Designing a helical minibinder against a DUF4240 domain protein

A tryptophan on one of the target's helices is the most distinctive residue of this site, with acidic side chains nearby and another tryptophan on a neighbouring strand. The target is a DUF4240 domain-containing protein from Bacteroidota, possibly a single domain of it, and the 72-residue binder meets it with two helices. All structures and effects on binding described here are computed by a predictive model rather than measured.

Target sequence: MKNIIYKILWSTIEDFVGLWEILWELNSLLPEKSHKENLESVRKILKYFLEQNLVTFYMNKWGNDELEGLSSNEAILFLKDEKYWNAPAINEMCIKIGNTEKGEKFYNEELVSDFI

Starting binder: MSRRRRERRLRRIRRRFELARQNYKVLGISPEEFLEFLRVLFIVYVRRFPDDAEEIREIYEEFVSEVEEAAR

Computed backbone of the complex, before any changes:
């Protein structure tokens, strides 16, 4: 679970990433788990990231550059909305995830301490 | 734009196509619906990275060919 958490955090550092893409990543990392189980796991992991200010959520029309930042409280409510866990059509509203400075430090410091 | 940054970007894009391919059957998406998603994904990345459009098209066409062959 720790390694999976860091892989998910890295995805948000590497580039803006959609909610559905994080779920798809967990499906690929844990193919023995059901879709429902992986969805609940991703919801818990992302809720933790939001509560710890490791990531920021954004509203985005898919395929457009504009990202509208959400507060952590708003973002936590969107985790419950089934709509945003499916792949969007072009120009459809979706949720994107990006990093924070704290999230990058968390990732980098844990990797360093893990490889002593 | 540096060559290393561009190469990392293209690897990320390829990984996103691969991730979609790994998931579409489990999600119950038909090959036709999946081909439409791949087209949308191609458009999204070309809009974002127009200077890499040719390389992104090559990636897209590889995945389309795999889906079309599997559907025959």
């Amino acid at each position: 679970m720790k390694n999976i958490i860091y892989k998910i955090l890295w995805s948000t550092i590497e580039d803006f990433v959609g909610l559905w893409e994080i779920l798809w990543e967990l499906n690929s990392l844990l193919p023995e788990k059901s879709h429902k189980e992986n969805l609940e796991s991703v919801r818990k992991i992302l809720k933790y990231f939001l509560e710890q200010n490791l990531v920021t959520f954004y509203m985005n029309k898919w395929g457009n550059d504009e990202l509208e930042g959400l507060s952590s409280n708003e973002a936590i409510l969107f985790l419950k909305d089934e709509k945003y866990w499916n792949a969007p059509a072009i120009n459809e509203m979706c949720i994107k995830i990006g990093n924070t400075e704290k999230g990058e430090k968390f990732y980098n410091e844990e990797l360093v301490s893990d490889f002593i | 734009m540096s060559r290393r940054r561009r190469e990392r970007r293209l690897r990320r894009i390829r990984r996103r196509f691969e991730l979609a391919r790994q998931n579409y059957k489990v999600l119950g998406i038909s090959p036709e619906e999946f081909l439409e998603f791949l087209r949308v994904l191609f458009i999204v990345y070309v809009r974002r990275f127009p200077d890499d459009a040719e390389e992104i098209r090559e990636i897209y066409e590889e995945f389309v060919s795999e889906v079309e062959e599997a559907a025959r």

Each candidate is made from the running best, initially the starting binder, and compared with it.

The first candidate combines F37L, R47K and R48Q on the binder's second helix. Phe37 lies against the target's Trp24, Trp62 and Ala87, Arg47 touches Ile90 and hydrogen-bonds to Asn91, and Arg48 forms a salt bridge with Asp15. The candidate is predicted to bind worse. Leucine reaches only Trp24, while lysine and glutamine merely graze the target, so any of these losses could be responsible.

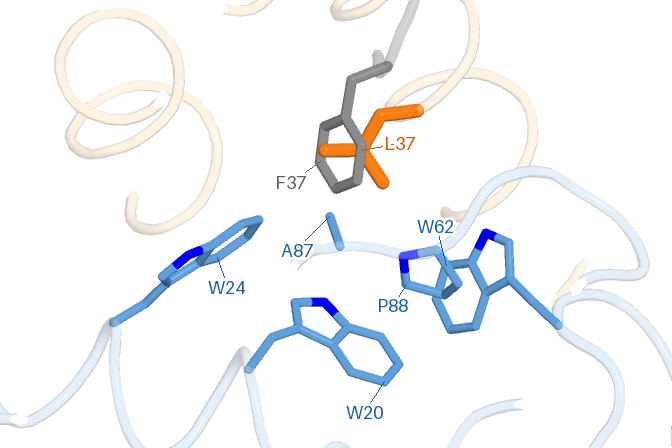
F37L beside the target's Trp24, Trp62 and Ala87, with the old side chain gray, the new one orange and target residues blue. Only one of the repeated predictions is pictured each time, with dashes for its possible hydrogen bonds; the text follows the consensus of the predictions, so the two can differ.

R48Q is then tried alone, replacing the binder's partner for target Asp15. It is expected to reduce affinity. The neutral glutamine finds no lasting contact, suggesting that the charge pair matters.

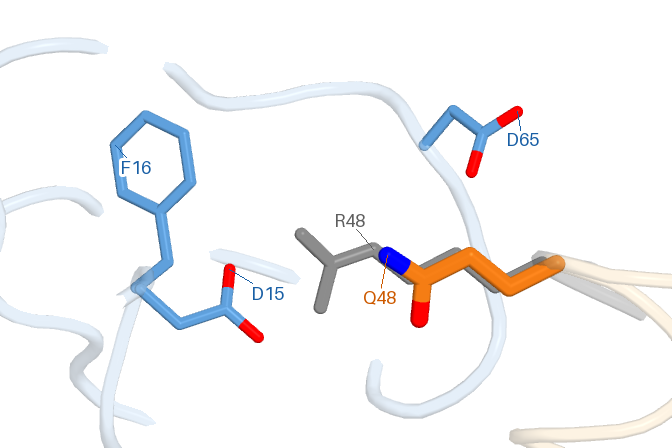
R48Q with the target's Asp15, Phe16 and Asp65.

R12K, R15Y and R47T come together. On the binder's first helix, Arg12 touches target Glu14 and pairs with Asp15, and Arg15 pairs with Glu14; Arg47 meets Ile90 and Asn91. This candidate is inferior by the score. Lysine and tyrosine turn toward target Trp10, tyrosine also bonds to Glu25, and threonine rests against Asp65. Other binder arginines take over the salt bridges, but Leu19 leaves target Trp24, a possible cost.

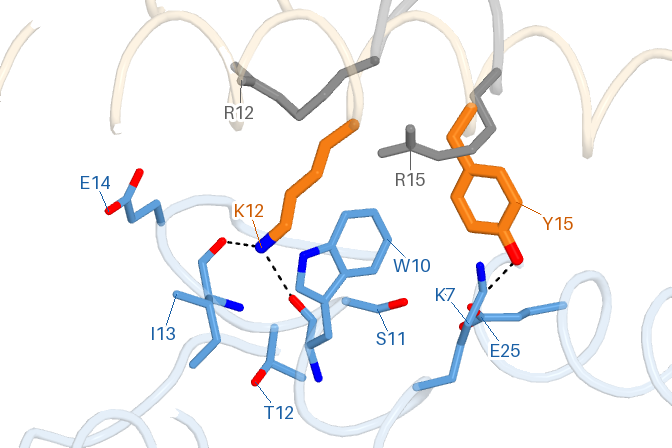
R12K and R15Y with the target's Lys7, Trp10, Ile13, Glu14 and Glu25.

Another candidate joins R15H, Q22D and R47K, at positions that engage the target's Glu14, Ser28, and Ile90 and Asn91, respectively. It is predicted to weaken binding greatly. Histidine bonds to target Glu25 and lysine to the Gly63 backbone, while aspartate loses glutamine's hydrogen bond to Ser28. Added negative charge may suit this acidic surface poorly, though the changes cannot be separated.

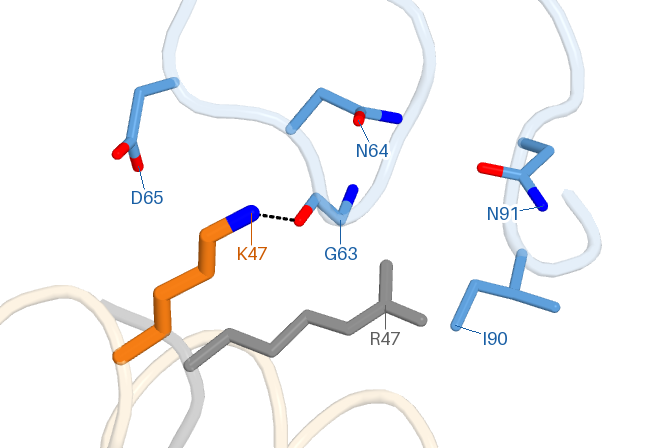
R47K with the target's Gly63, Ile90 and Asn91.

N23F replaces a binder asparagine that rests on target Trp24 and hydrogen-bonds to its backbone, to Asn27 and to Ser28. The candidate is predicted to bind far worse. The model can no longer place the binder reliably, probably because a bulky ring neither fits here nor supplies the amide's hydrogen bonds.

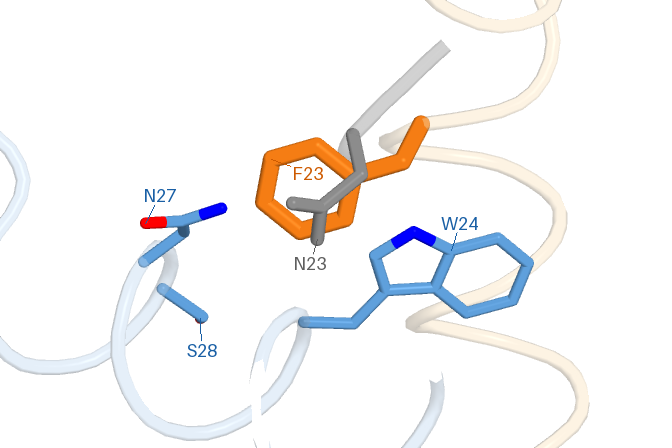
N23F with the target's Trp24, Asn27 and Ser28.

R12I exchanges the binder arginine that touches target Glu14 and pairs with Asp15. The change is expected to enhance affinity and enters the running best. Isoleucine keeps the Glu14 contact, and binder Arg16 now meets target Val17. A compact hydrophobic side chain may sit better here than a long flexible one, even at the price of a salt bridge.

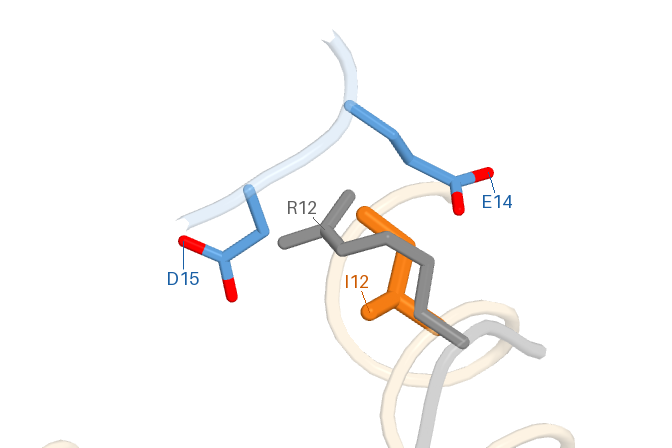
R12I with the target's Glu14 and Asp15.

L19G removes a binder side chain nestled among the target's Glu21, Trp24 and Glu25. This is expected to hurt severely. No dependable binding arrangement emerges; glycine probably both leaves a gap and loosens the helix.

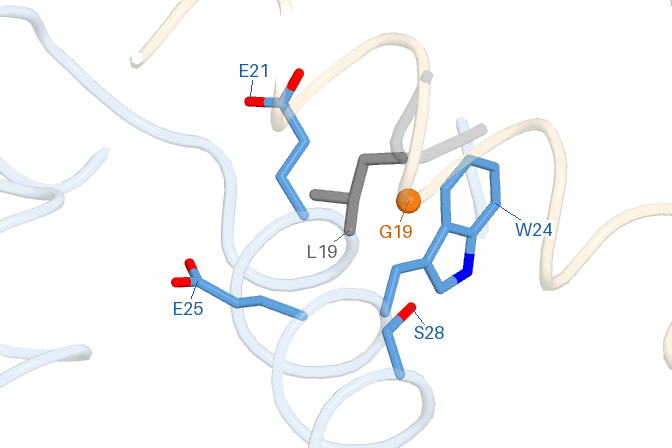
L19G with the target's Glu21, Trp24 and Glu25.

F37Y adds a hydroxyl to the binder ring that contacts target Trp24, Trp62 and Ala87. The candidate is superior by the score and becomes the running best. Tyrosine preserves those contacts and gains a hydrogen bond to target Trp20, which is the likely source of the improvement.

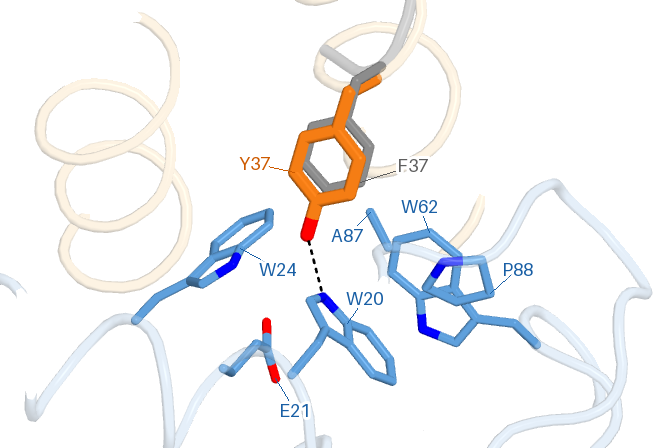
F37Y with the target's Trp20, Trp24, Trp62 and Ala87.

R15H is now tested by itself, at the binder arginine paired with target Glu14. Binding is predicted to weaken. Histidine touches target Trp10 and bonds to Glu25, while binder Arg8 takes over Glu14. Binder Ile12 loses target Asp15 and Arg16 loses its salt bridge to Glu21, so the cost may lie in this wider rearrangement.

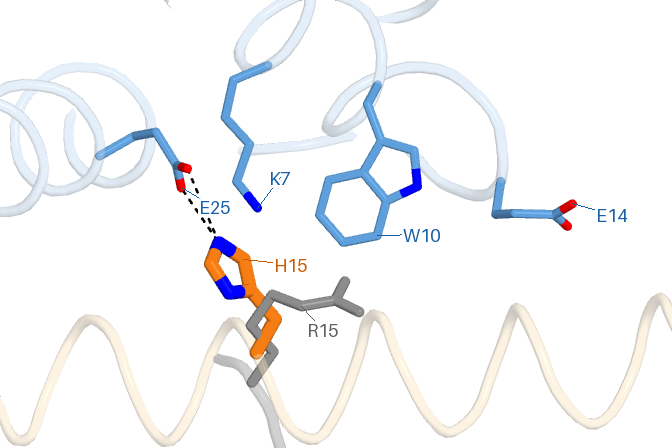
R15H with the target's Trp10, Glu14 and Glu25.

L27F enlarges a binder leucine that leans on target Trp24. The result is far inferior by the score. Phenylalanine still touches Trp24, but binder Asn23 loses its bond to target Ser28, and Arg15 switches from Glu14 to Glu25. The larger ring may nudge the first helix out of position.

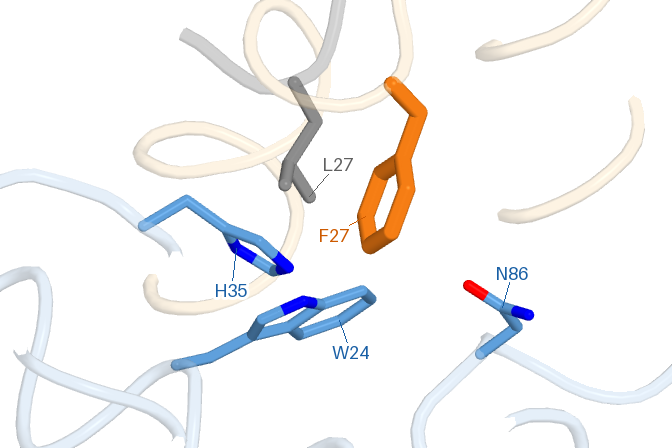
L27F with the target's Trp24, His35 and Asn86.

I12V, R16A and V44G each shorten a binder side chain. Ile12 touches target Glu14 and Asp15; Arg16 touches Val17, bonds to the Phe16 backbone and pairs with Glu21; Val44 covers Trp62 and Gly63. Together the changes are expected to reduce affinity sharply. The binder shifts on the target, with valine meeting Trp10 and Glu14, alanine only brushing Glu21 and glycine holding nothing. Lost support from both helices is a plausible cause.

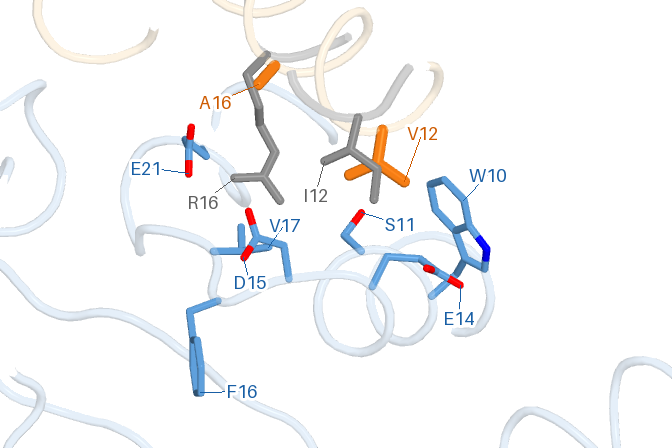
I12V and R16A with the target's Trp10, Glu14, Asp15, Phe16, Val17 and Glu21.

The next candidate carries Q22D, Y37L and R48Q, altering the binder's hydrogen bond to target Ser28, its ring among Trp20, Trp24, Trp62 and Ala87, and its salt bridge to Asp15. It is predicted to bind much worse. Leucine retains only Trp24, and the other new residues scarcely reach the target. R48Q is unfavorable alone, and the accompanying losses probably add to its cost.

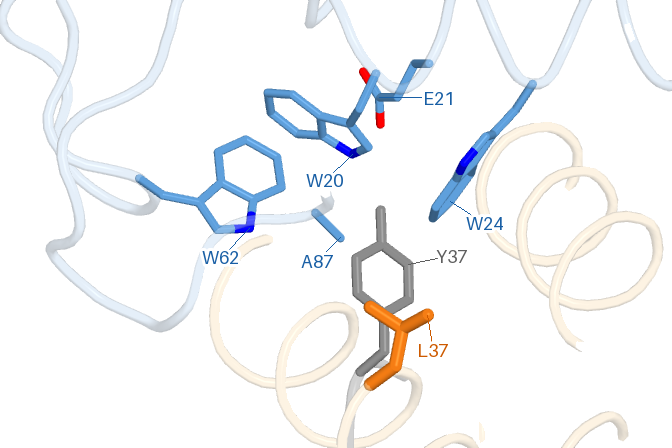
Y37L with the target's Trp20, Trp24, Trp62 and Ala87.

I12N, V44Q and R48N place amides where the binder contacts target Glu14 and Asp15, covers Trp62 and Gly63, and pairs with Asp15, respectively. A large loss of affinity is expected. Asn12 and Gln44 make only glancing contact, and Asn48 makes none that persists. Neutral polar groups seem to replace neither the hydrophobic fit nor the charge, although their individual shares are unknown.

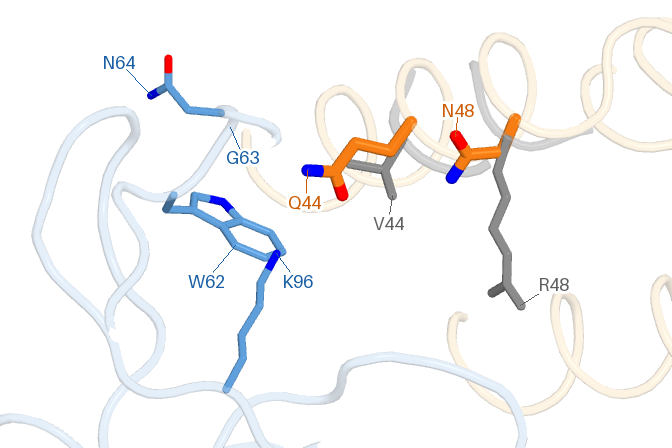
V44Q and R48N with the target's Trp62, Gly63, Asn64 and Lys96, the old binder laid onto the new pose.

R15E reverses the charge of the binder residue paired with target Glu14. Predicted binding is essentially unchanged, and the running best keeps its arginine. The glutamate sits near a like charge, but binder Arg11 forms a new salt bridge to Glu14 and may compensate. Arg15's own bridge thus appears replaceable, which supports rearrangement as the explanation for the histidine result.

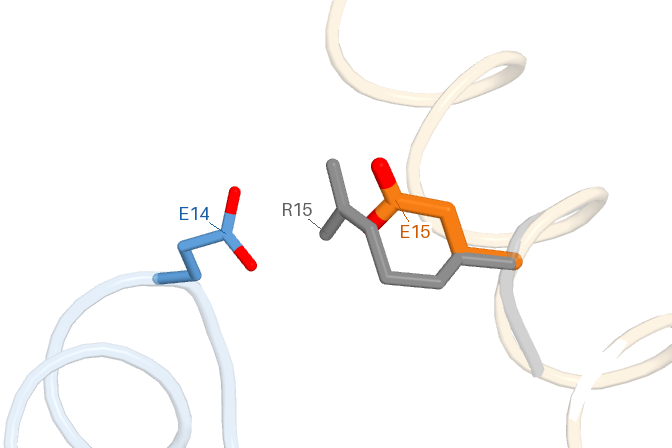
R15E with the target's Glu14.

R47L replaces the binder arginine that touches target Gly63 and Ile90 and bonds to Asn91. The change is expected to hurt. Leucine only skims target Gly63 and Asp65, and binder Arg8 and Arg16 lose hydrogen bonds to the target backbone. Leucine probably lacks the reach and polar tip this position uses.

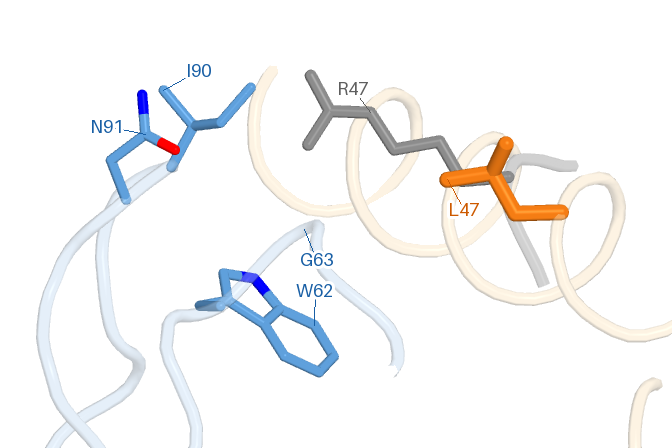
R47L with the target's Trp62, Gly63, Ile90 and Asn91.

I29M, V40A and R72Q are made together. Binder Ile29 and Arg72 lie in loop regions without lasting target contact, whereas Val40 touches target Trp62 and Ile90. The combination is predicted to strengthen binding and becomes the running best. Alanine keeps valine's partners, the other new residues stay clear of the target, and binder Arg47 leaves Ile90. The contacts do not explain the gain, and no single change can be credited.

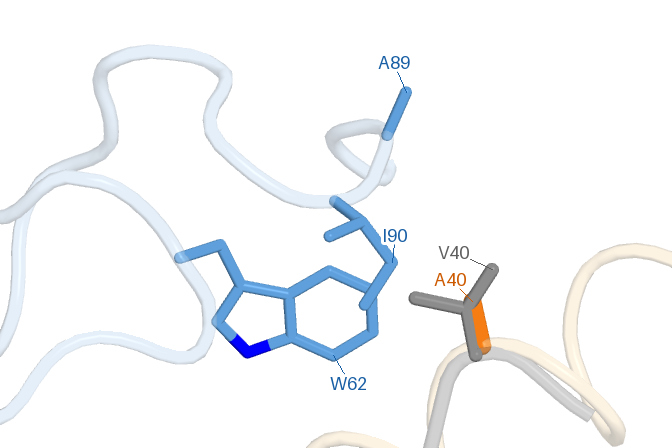
V40A with the target's Trp62, Ala89 and Ile90.

This candidate is the best overall, carrying R12I, I29M, F37Y, V40A and R72Q. It is predicted to bind far better than the starting binder, with a confidently modelled interface.

Final binder: MSRRRRERRLRIIRRRFELARQNYKVLGMSPEEFLEYLRALFIVYVRRFPDDAEEIREIYEEFVSEVEEAAQ

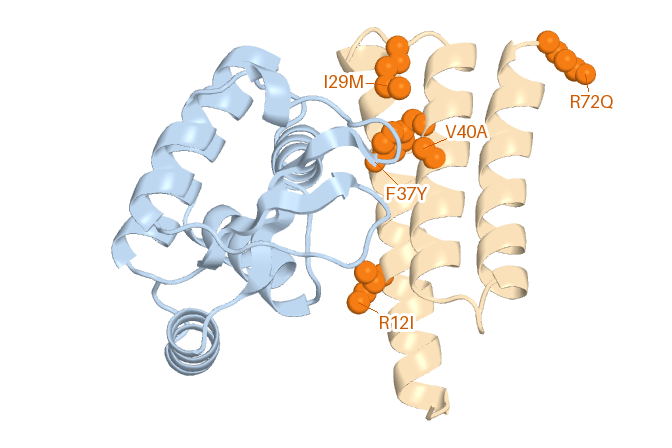
The final complex, with the target pale blue, the binder pale orange and side chains that differ from the start as orange spheres.

The predictions favor a binder that encloses the target's Trp24 and Trp62. Around Trp24, they favor leucines at binder positions 19 and 27 and an asparagine at 23, whose amide also bonds to target Asn27 and Ser28. Tyrosine at 37 spans both tryptophans and bonds to Trp20. Binder Ala40, Leu41 and Val44 cover Trp62, although their individual contributions are not isolated.

Around this core, the predictions favor isoleucine at binder position 12, arginine at 48 opposite target Asp15, and arginine at 47 near Gly63. Binder Arg16 and Gln22 seem worth keeping, on the weaker evidence of combined changes, while position 15 tolerates glutamate. The changes to avoid are phenylalanine at 23 or 27, glycine at 19, histidine at 15, leucine at 47 and loss of the positive charge at 48.